# A helical minibinder against a Dependentiae guanylate kinase

The starting design is a 64-residue helical minibinder that lays its second helix across guanylate kinase from an unclassified Candidatus Dependentiae. The target sequence may represent just one domain of the protein.

Target: MKTGKIFIIAAPSGAGKTTVTNEAIKRMANKIDISKVITYTTRSPRQGEINGKDYHFISLKDFENKLKNNFFLETTKYSGEFYGSPASIINDLKLGKSFVIVTDLVGVKEYKKLLSNAILIWITVPSLDILKKRLIKRGDDKDKIEKRIELAIKELKEADKSRFFDYKIINNIFDQTVAELCKVIETNVD

Starting design: MSRQDLIERAFALLDRFRDRRVQDALLEIIIALRRPDRISEGQMREFERTLRRLEREARRRRRR

Predicted starting complex, target first:
């Protein structure tokens, strides 16, 4: 029983899932062979992005060749550009290396179909009251604030009600959220 | 007509066209066909029609 684990992390947009994930991996680096899956993309790097860390930035022709050679575990198109995760993680799992995939709610469902043993983690917001306070502070009129709150409640309830996730973590205090994520990883890797 | 047949046809066309929009369309078809649970019968027929049109166009270019 030495196969590595895959952790698939989703969160509402802007919830800080990438930052929490990067810090958790950093803290776990001395205990567990675990890394974030680095996606391949055909888009150009934005300012500050580092090849091999944020993405593997490749040409369309390289993407075609990798696709033809079954290099990718999964591929998608988003905003005119192609994205793909390396299939090599399957062999690395057999060698005991673990991985974290950071994705959205749609991506979680797709990855679970490909990786049935993946551990699904939802990182959520602390409360609707915090969201309400932020919206009221902005000074929008009452009808608009109420509509925004209603929409946010619907979105959060839909995501929080999902029975798809093995773990749900509330991102309230950064260091506590990271510590909780580290505990989930440590518990499941052995 | 199988998903694998359509995938192979799409790959065969990638080198026949240099237009980026045609290449993007072919790659989208390949990607979609590799996700079986996301393909309706209507999408399958639409993909096949697109491939047939491009195959005919590729034959016209060869005759020149």
């Amino acid at each position: 029983m030495k196969t590595g684990k895959i952790f698939i992390i989703a969160a509402p947009s802007g919830a800080g899932k990438t930052t929490v994930t990067n810090e958790a991996i950093k803290r776990m680096a001395n205990k567990i062979d675990i890394s974030k899956v680095i996606t391949y993309t055909t888009r150009s790097p934005r300012q500050g992005e580092i090849n091999g860390k944020d993405y593997h930035f490749i040409s369309l022709k390289d993407f075609e060749n990798k696709l033809k050679n079954n290099f990718f575990l999964e591929t998608t198109k988003y905003s005119g550009e192609f994205y793909g995760s390396p299939a090599s993680i399957i062999n690395d799992l057999k060698l005991g290396k673990s991985f974290v995939i950071v994705t959205d709610l749609v991506g979680v469902k797709e990855y679970k179909k490909l990786l049935s043993n993946a551990i699904l983690i939802w990182i959520t917001v602390p409360s609707l009251d915090i969201l309400k306070k932020r919206l009221i502070k902005r000074g929008d009129d009452k009808d608009k604030i109420e509509k925004r709150i209603e929409l946010a409640i619907k979105e959060l309830k839909e995501a929080d009600k999902s029975r798809f996730f093995d773990y749900k973590i509330i991102n309230n205090i950064f260091d506590q959220t990271v510590a909780e994520l580290c505990k989930v990883i440590e518990t499941n890797v052995d | 007509m199988s998903r694998q047949d359509l995938i192979e046809r799409a790959f065969a066309l990638l080198d026949r066209f240099r237009d980026r929009r045609v290449q993007d369309a072919l790659l989208e078809i390949i990607i979609a066909l590799r996700r079986p649970d996301r393909i309706s019968e209507g999408q399958m027929r639409e993909f096949e029609r697109t491939l047939r049109r491009l195959e005919r166009e590729a034959r016209r270019r060869r005759r020149r």

On helix 2, the binder's Leu27, Ile30 and Ile31 cover a patch formed by the target's helical residues Leu60, Glu64 and Leu67 and its strand residues Thr75 and Phe82. Helix 1 lies alongside, placing Phe11 against the target's Leu67 and Lys68. Around the edge, the binder's Asp24 and Glu28 pair with the target's Lys77, while Arg35 and Arg38, in the loop after helix 2, reach the target's Glu110.

Every structure here, and every gain, loss or lack of change, is estimated by computation rather than measured. Each trial mutates the binder and is compared with the current lead, the best design up to that point.

## The early turns of helix 2

Trial 1 changes glutamine 23 to leucine, and the calculation favors it. The glutamine only grazes the target's Leu60 and Glu64, whereas the leucine settles against Leu60. Pairing two nonpolar side chains probably extends the water-excluding part of the interface. Leu23 is carried forward.

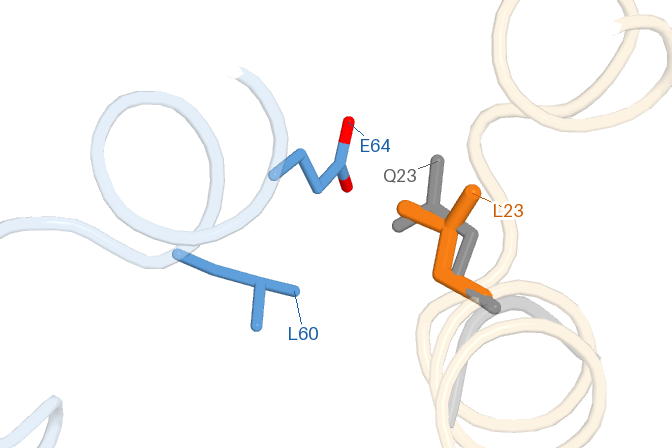
Glutamine 23 to leucine beside the target's Leu60 and Glu64, with the old side chain gray, the new one orange and target residues blue. Throughout, dashed lines are the polar contacts of just the one model drawn; some don't hold up in repeat predictions, and the text doesn't count them.

Trial 2 combines aspartate 24 to glutamine with leucine 27 to tryptophan, and ranks far worse. In the lead, Asp24 forms a salt bridge with the target's Lys77, and Leu27 sits among the target's Leu60, Glu64 and Phe82. The variant has no reliable placement. An indole may be too large for that space, but the charge at 24 disappears too, so the causes cannot be separated.

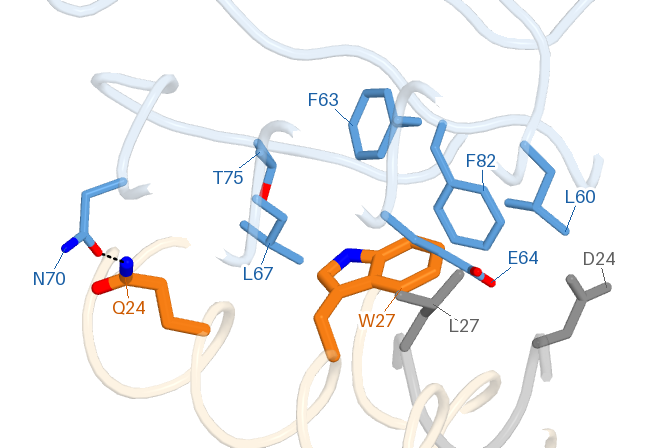
Leucine 27 to tryptophan and aspartate 24 to glutamine, with target residues including Leu60, Phe63, Glu64 and Phe82.

Trial 3 changes aspartate 24 to alanine alone, which is predicted to be very damaging. Alanine cannot keep the salt bridge to the target's Lys77 and has less to offer Phe82, and the model finds no convincing complex. This particular lead may depend on those contacts to hold its position.

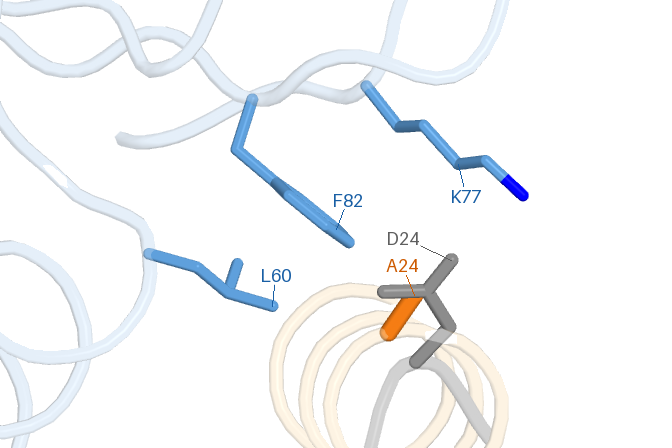
Aspartate 24 to alanine near the target's Leu60, Lys77 and Phe82.

## Helix 1 and the far end of helix 2

In trial 4, leucine 14 to alanine together with isoleucine 31 to methionine is predicted to bind better. Ala14 retains only a slight touch on the target's Glu64. Met31 keeps the isoleucine's contacts with the target's Thr75 and Phe82 and adds Leu67 and Thr76, so its flexible chain spans helix and strand. On helix 1, Phe11 now meets the target's Glu64, and Asp15 gains a salt bridge to Lys68, though it also lies near the like-charged Glu64. The methionine's reach is an attractive explanation, but neither mutation is tested alone. Both enter the current lead.

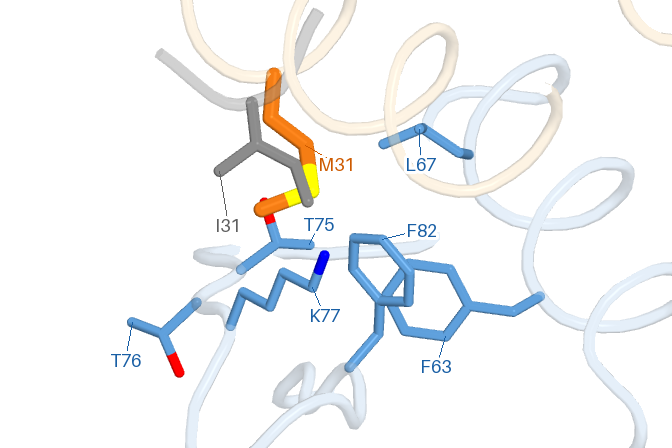
Isoleucine 31 to methionine among the target's Leu67, Thr75, Thr76 and Phe82.

Trial 5, isoleucine 30 to valine, is predicted to be tolerated, with essentially no change in rank. Both residues rest on the target's Leu67, so the missing carbon seems to matter little. The binder's Leu27 also picks up Leu67, while Arg38 loses its salt bridge to the target's Glu110. The lead keeps Ile30.

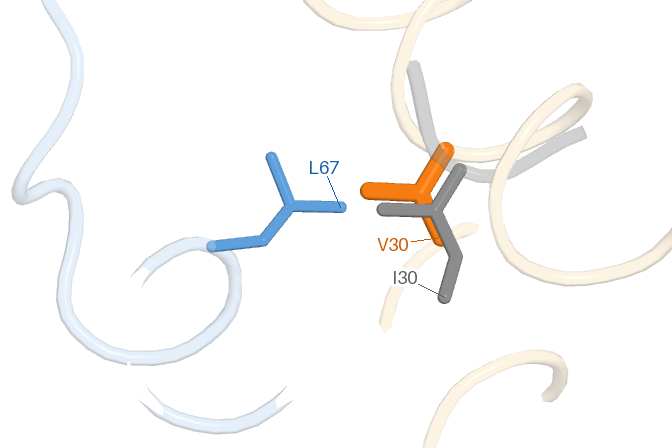
Isoleucine 30 to valine next to the target's Leu67.

Trial 6 pairs phenylalanine 11 to asparagine with arginine 38 to tyrosine, and the calculation strongly disfavors it. The Phe11 ring covers the target's Glu64, Leu67 and Lys68, but the small, polar asparagine reaches only Lys68. Tyr38 gives up the salt bridge to the target's Glu110 and finds no lasting partner. I suspect the loss of nonpolar cover over Leu67, although the mutations arrive together.

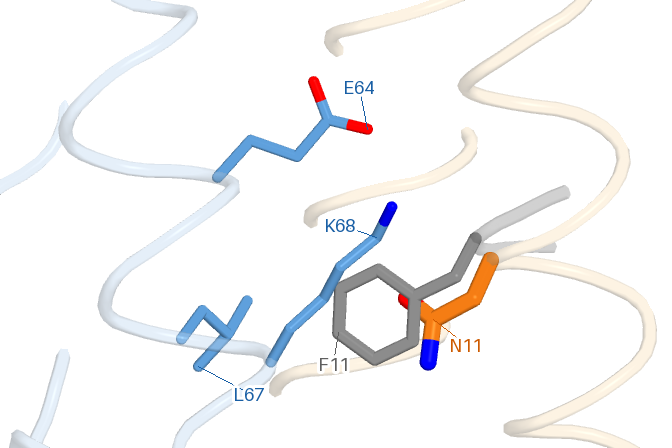
Phenylalanine 11 to asparagine against the target's Glu64, Leu67 and Lys68.

## The central patch and the loop beyond it

With leucine 27 to histidine in trial 7, the design is far less likely to bind, by the model. Leucine lies between the target's Leu60 and Phe82 and against Glu64, and with histidine the binder no longer docks with any certainty. A flat, polar ring is probably a poor fit here, since burying its nitrogens without hydrogen-bond partners is costly.

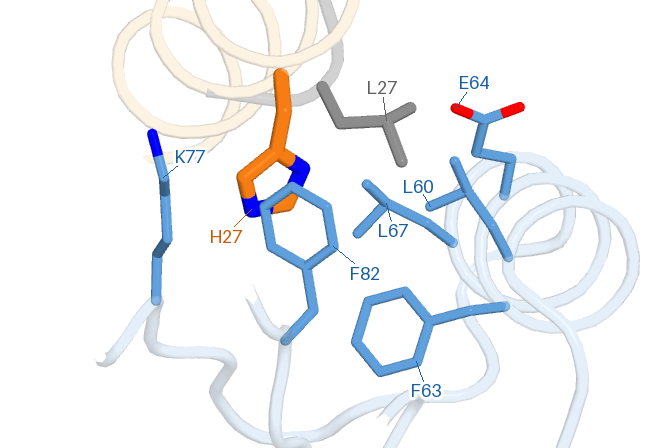
Leucine 27 to histidine, surrounded by target residues including Leu60, Phe63, Glu64 and Phe82.

Trial 8 makes two mutations, glutamate 28 to lysine and methionine 31 to phenylalanine, and ranks far worse. No dependable binding geometry emerges. Lys28 would put a positive charge beside the target's Lys77, where the glutamate forms a salt bridge, and Phe31 would put a rigid ring where methionine bends between helix and strand. Either could be responsible.

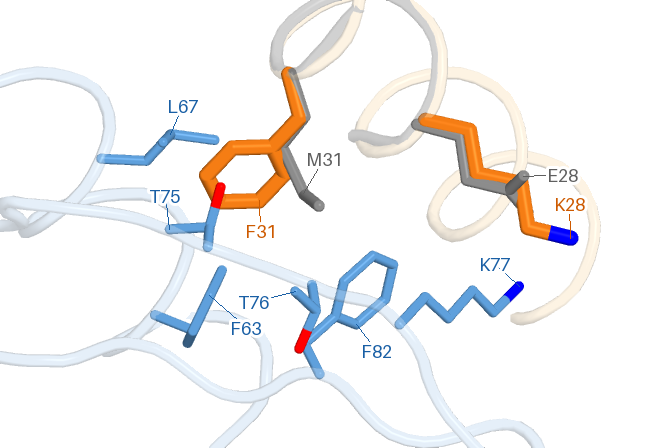
Methionine 31 to phenylalanine and glutamate 28 to lysine, laid onto the earlier design's pose near the target's Leu67, Thr75, Lys77 and Phe82.

Trial 9 changes arginine 38 to glutamate and ranks about level with the lead, which stays as it is. The arginine pairs with the target's Glu110 but also lies near the positive Lys113, while the glutamate makes no persistent contact. Attraction and repulsion may roughly cancel at this loop position. That the bridge is dispensable also points toward Phe11 as the greater loss in trial 6.

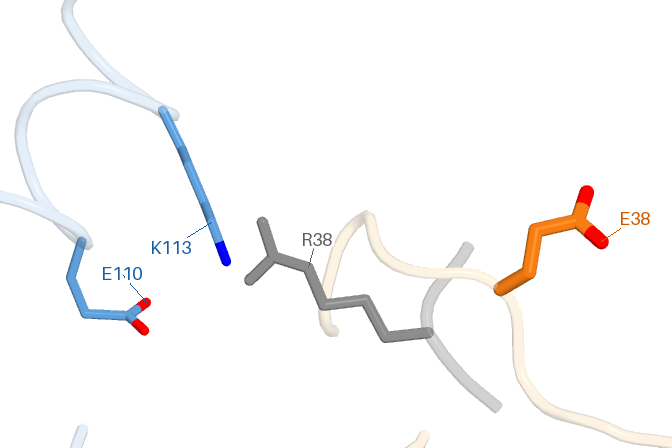
Arginine 38 to glutamate, shown with the target's Glu110 and Lys113.

Trial 10, methionine 31 to glutamate, is predicted to be severely damaging. The methionine nestles against the target's Leu67, Thr75, Thr76 and Phe82, and its replacement leaves the model unable to place the binder reliably. The side chains are similar in length, so the likely problem is stripping water from a carboxylate in a largely nonpolar site.

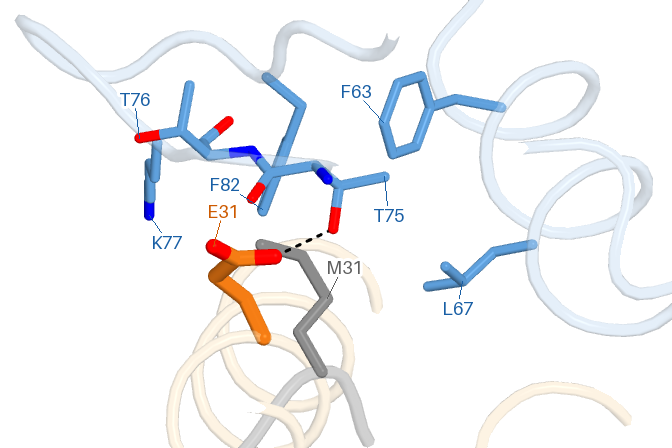
Methionine 31 to glutamate among the target's Leu67, Thr75, Thr76 and Phe82.

In trial 11, arginine 34 to tryptophan is predicted to bind much worse. From the end of helix 2, the arginine hydrogen-bonds to the backbone of the target's Leu67 and to Asn70 in the following loop. The tryptophan variant has no well-defined pose. Its bulky ring presumably cannot reproduce the reach and multiple hydrogen-bond donors of arginine.

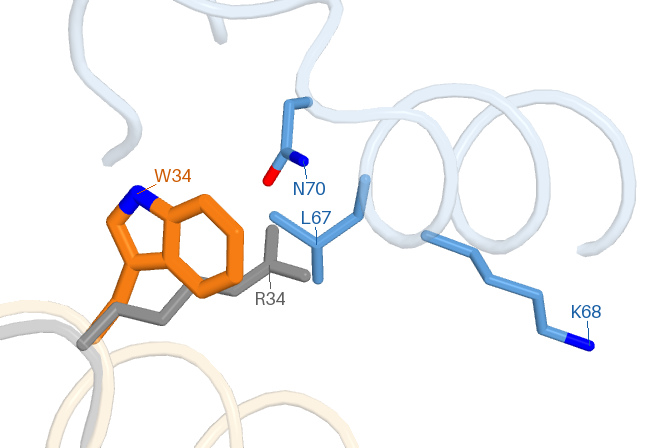
Arginine 34 to tryptophan, laid onto the earlier design's pose beside the target's Leu67, Lys68 and Asn70.

## The strand side and the binder's periphery

Trial 12 returns to aspartate 24 to alanine, which on the current lead is predicted to be advantageous. The salt bridge to the target's Lys77 goes, but Ala24 still rests on Phe82, and the binder's Glu28 remains paired with Lys77. This mutation ranked far worse in trial 3, and the backgrounds differ only by Ala14 and Met31. Perhaps those secure the binder well enough that a small nonpolar residue beside Phe82 becomes worth more than the charge, though the contacts alone do not explain the reversal. Ala24 is kept.

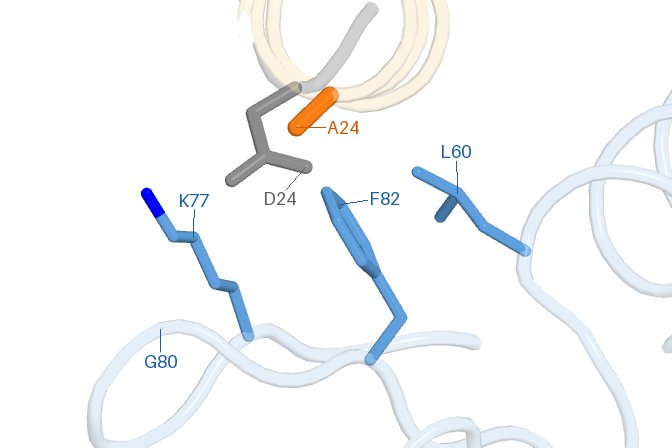
Aspartate 24 to alanine with the target's Leu60, Lys77, Gly80 and Phe82.

Trial 13 introduces alanine 24 to lysine and glutamate 28 to proline, and is heavily disfavored by the calculation. Lys24 contacts the target's Leu60 instead of Phe82. Pro28 still touches the target's Lys77 and Phe82 but cannot form a salt bridge, and proline tends to disrupt a helix. The binder's Arg20 also loses its hold on the target's Leu60 and Glu81. Either mutation, or both, could be unsettling this end of helix 2.

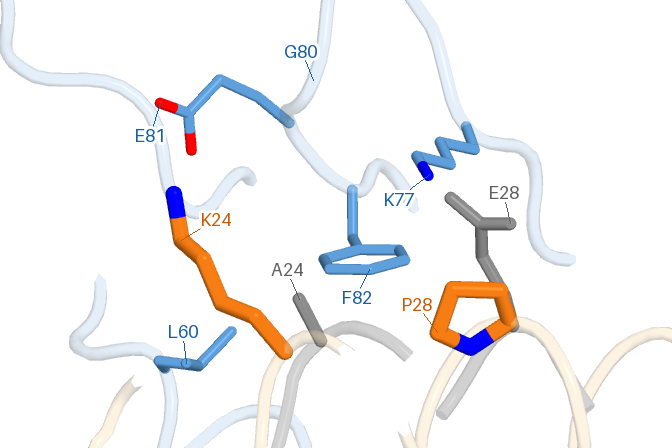
Glutamate 28 to proline and alanine 24 to lysine near the target's Leu60, Lys77, Glu81 and Phe82.

Trial 14, aspartate 15 to methionine with glutamate 28 to glutamine, ranks far below the lead. Asp15 pairs with the target's Lys61 and Lys68, and Glu28 with Lys77. With both charges removed, the model cannot settle on a complex. Losing electrostatic support on both flanks is a plausible cause, but the share of each is unknown.

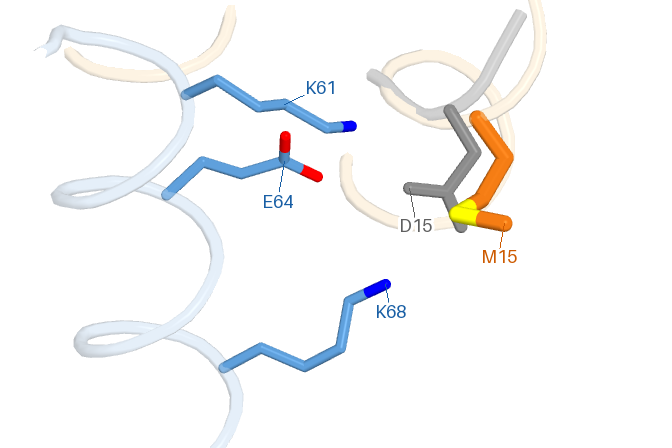
Aspartate 15 to methionine, laid onto the earlier design's pose by the target's Lys61, Glu64 and Lys68.

Trial 15 changes glutamine 43 to histidine and is predicted to be neutral. The position lies on helix 3, and neither side chain engages the target consistently, which fits the unchanged rank. The lead retains Gln43.

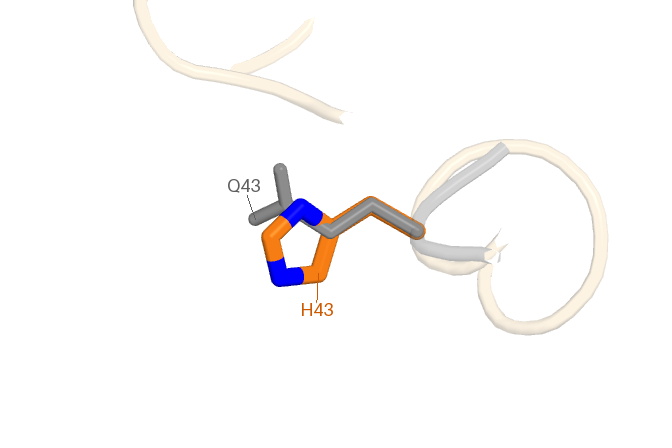
Glutamine 43 to histidine, with no target residue close enough to be drawn.

Trial 16 couples leucine 23 to phenylalanine with glutamate 28 to proline, making the design much less likely to bind, by the model. Its position on the target becomes uncertain. Phe23 puts a larger ring where leucine meets the target's Leu60, and Pro28 again removes the bridge to Lys77. Proline is common to this trial and trial 13, which makes it a suspect without clearing the phenylalanine.

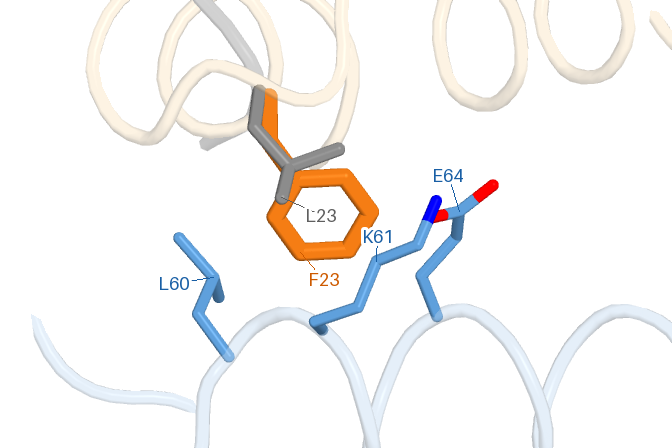
Leucine 23 to phenylalanine, laid onto the earlier design's pose near the target's Leu60, Lys61 and Glu64.

## The aliphatic face of helix 2

Trial 17, leucine 27 to isoleucine, ranks better. Isoleucine preserves the contacts with the target's Leu60, Glu64 and Phe82 and also reaches Phe63, while the binder's Leu23 gains the target's Lys61. The two isomers are the same size and similarly nonpolar, so the benefit probably comes from shape, with the branch nearer the backbone fitting this hollow more closely. Ile27 joins the current lead.

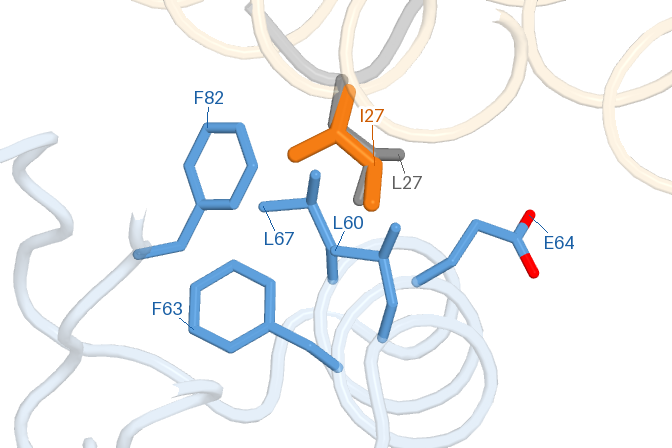
Leucine 27 to isoleucine among the target's Leu60, Phe63, Glu64, Leu67 and Phe82.

In trial 18, leucine 23 to methionine plus methionine 31 to leucine is predicted to bind worse. Met23 holds the target's Leu60 and Lys61 but loses Glu64, and the shorter Leu31 holds Leu67, Thr75 and Phe82 but loses Thr76. The binder's Arg34 gains some packing against Leu67. Both mutations preserve nonpolar character, so the drop may reflect a looser fit at either site. Neither is kept.

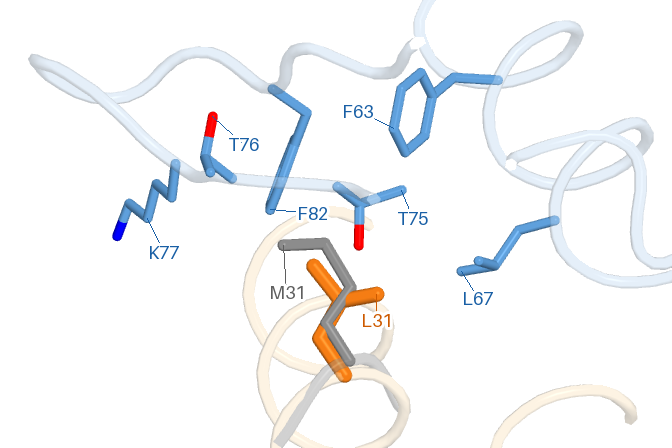
Methionine 31 to leucine, with target residues including Leu67, Thr75, Thr76 and Phe82.

## What this surface asks of a binder

The best design overall comes from trial 17 and ranks far better than the start, with a confidently predicted interface. It carries Ala14, Leu23, Ala24, Ile27 and Met31.

Final design: MSRQDLIERAFALADRFRDRRVLAALIEIIMALRRPDRISEGQMREFERTLRRLEREARRRRRR

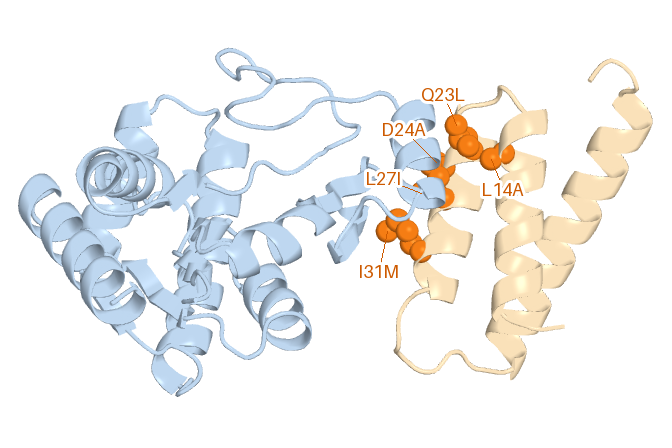
The whole final complex, with the target pale blue, the binder pale orange and the side chains that differ from the start shown as orange spheres.

The predictions favor a well-fitted nonpolar stripe along helix 2: leucine at 23 over the target's Leu60, isoleucine at 27 reaching Phe63 and Phe82, and a flexible methionine at 31 spanning Leu67 and the strand at Thr75 and Thr76. Position 30 accepts isoleucine or valine, and Phe11 appears to complete the cover over Leu67. Alanine is preferred to aspartate at 24, but only with Ala14 and Met31 already present.

Around that stripe, the favored designs keep Arg34 for hydrogen bonds to the target's Leu67 backbone and Asn70. They also keep acidic residues at 15 and 28 facing the target's lysines, although those two are only ever changed alongside other mutations. Positions 38 and 43 appear more forgiving.

The calculations argue against histidine at 27, glutamate at 31 and tryptophan at 34. On the weaker evidence of paired mutations, they also discourage aromatic bulk at 23, 27 or 31, a small polar residue at 11, and proline or lysine at 28.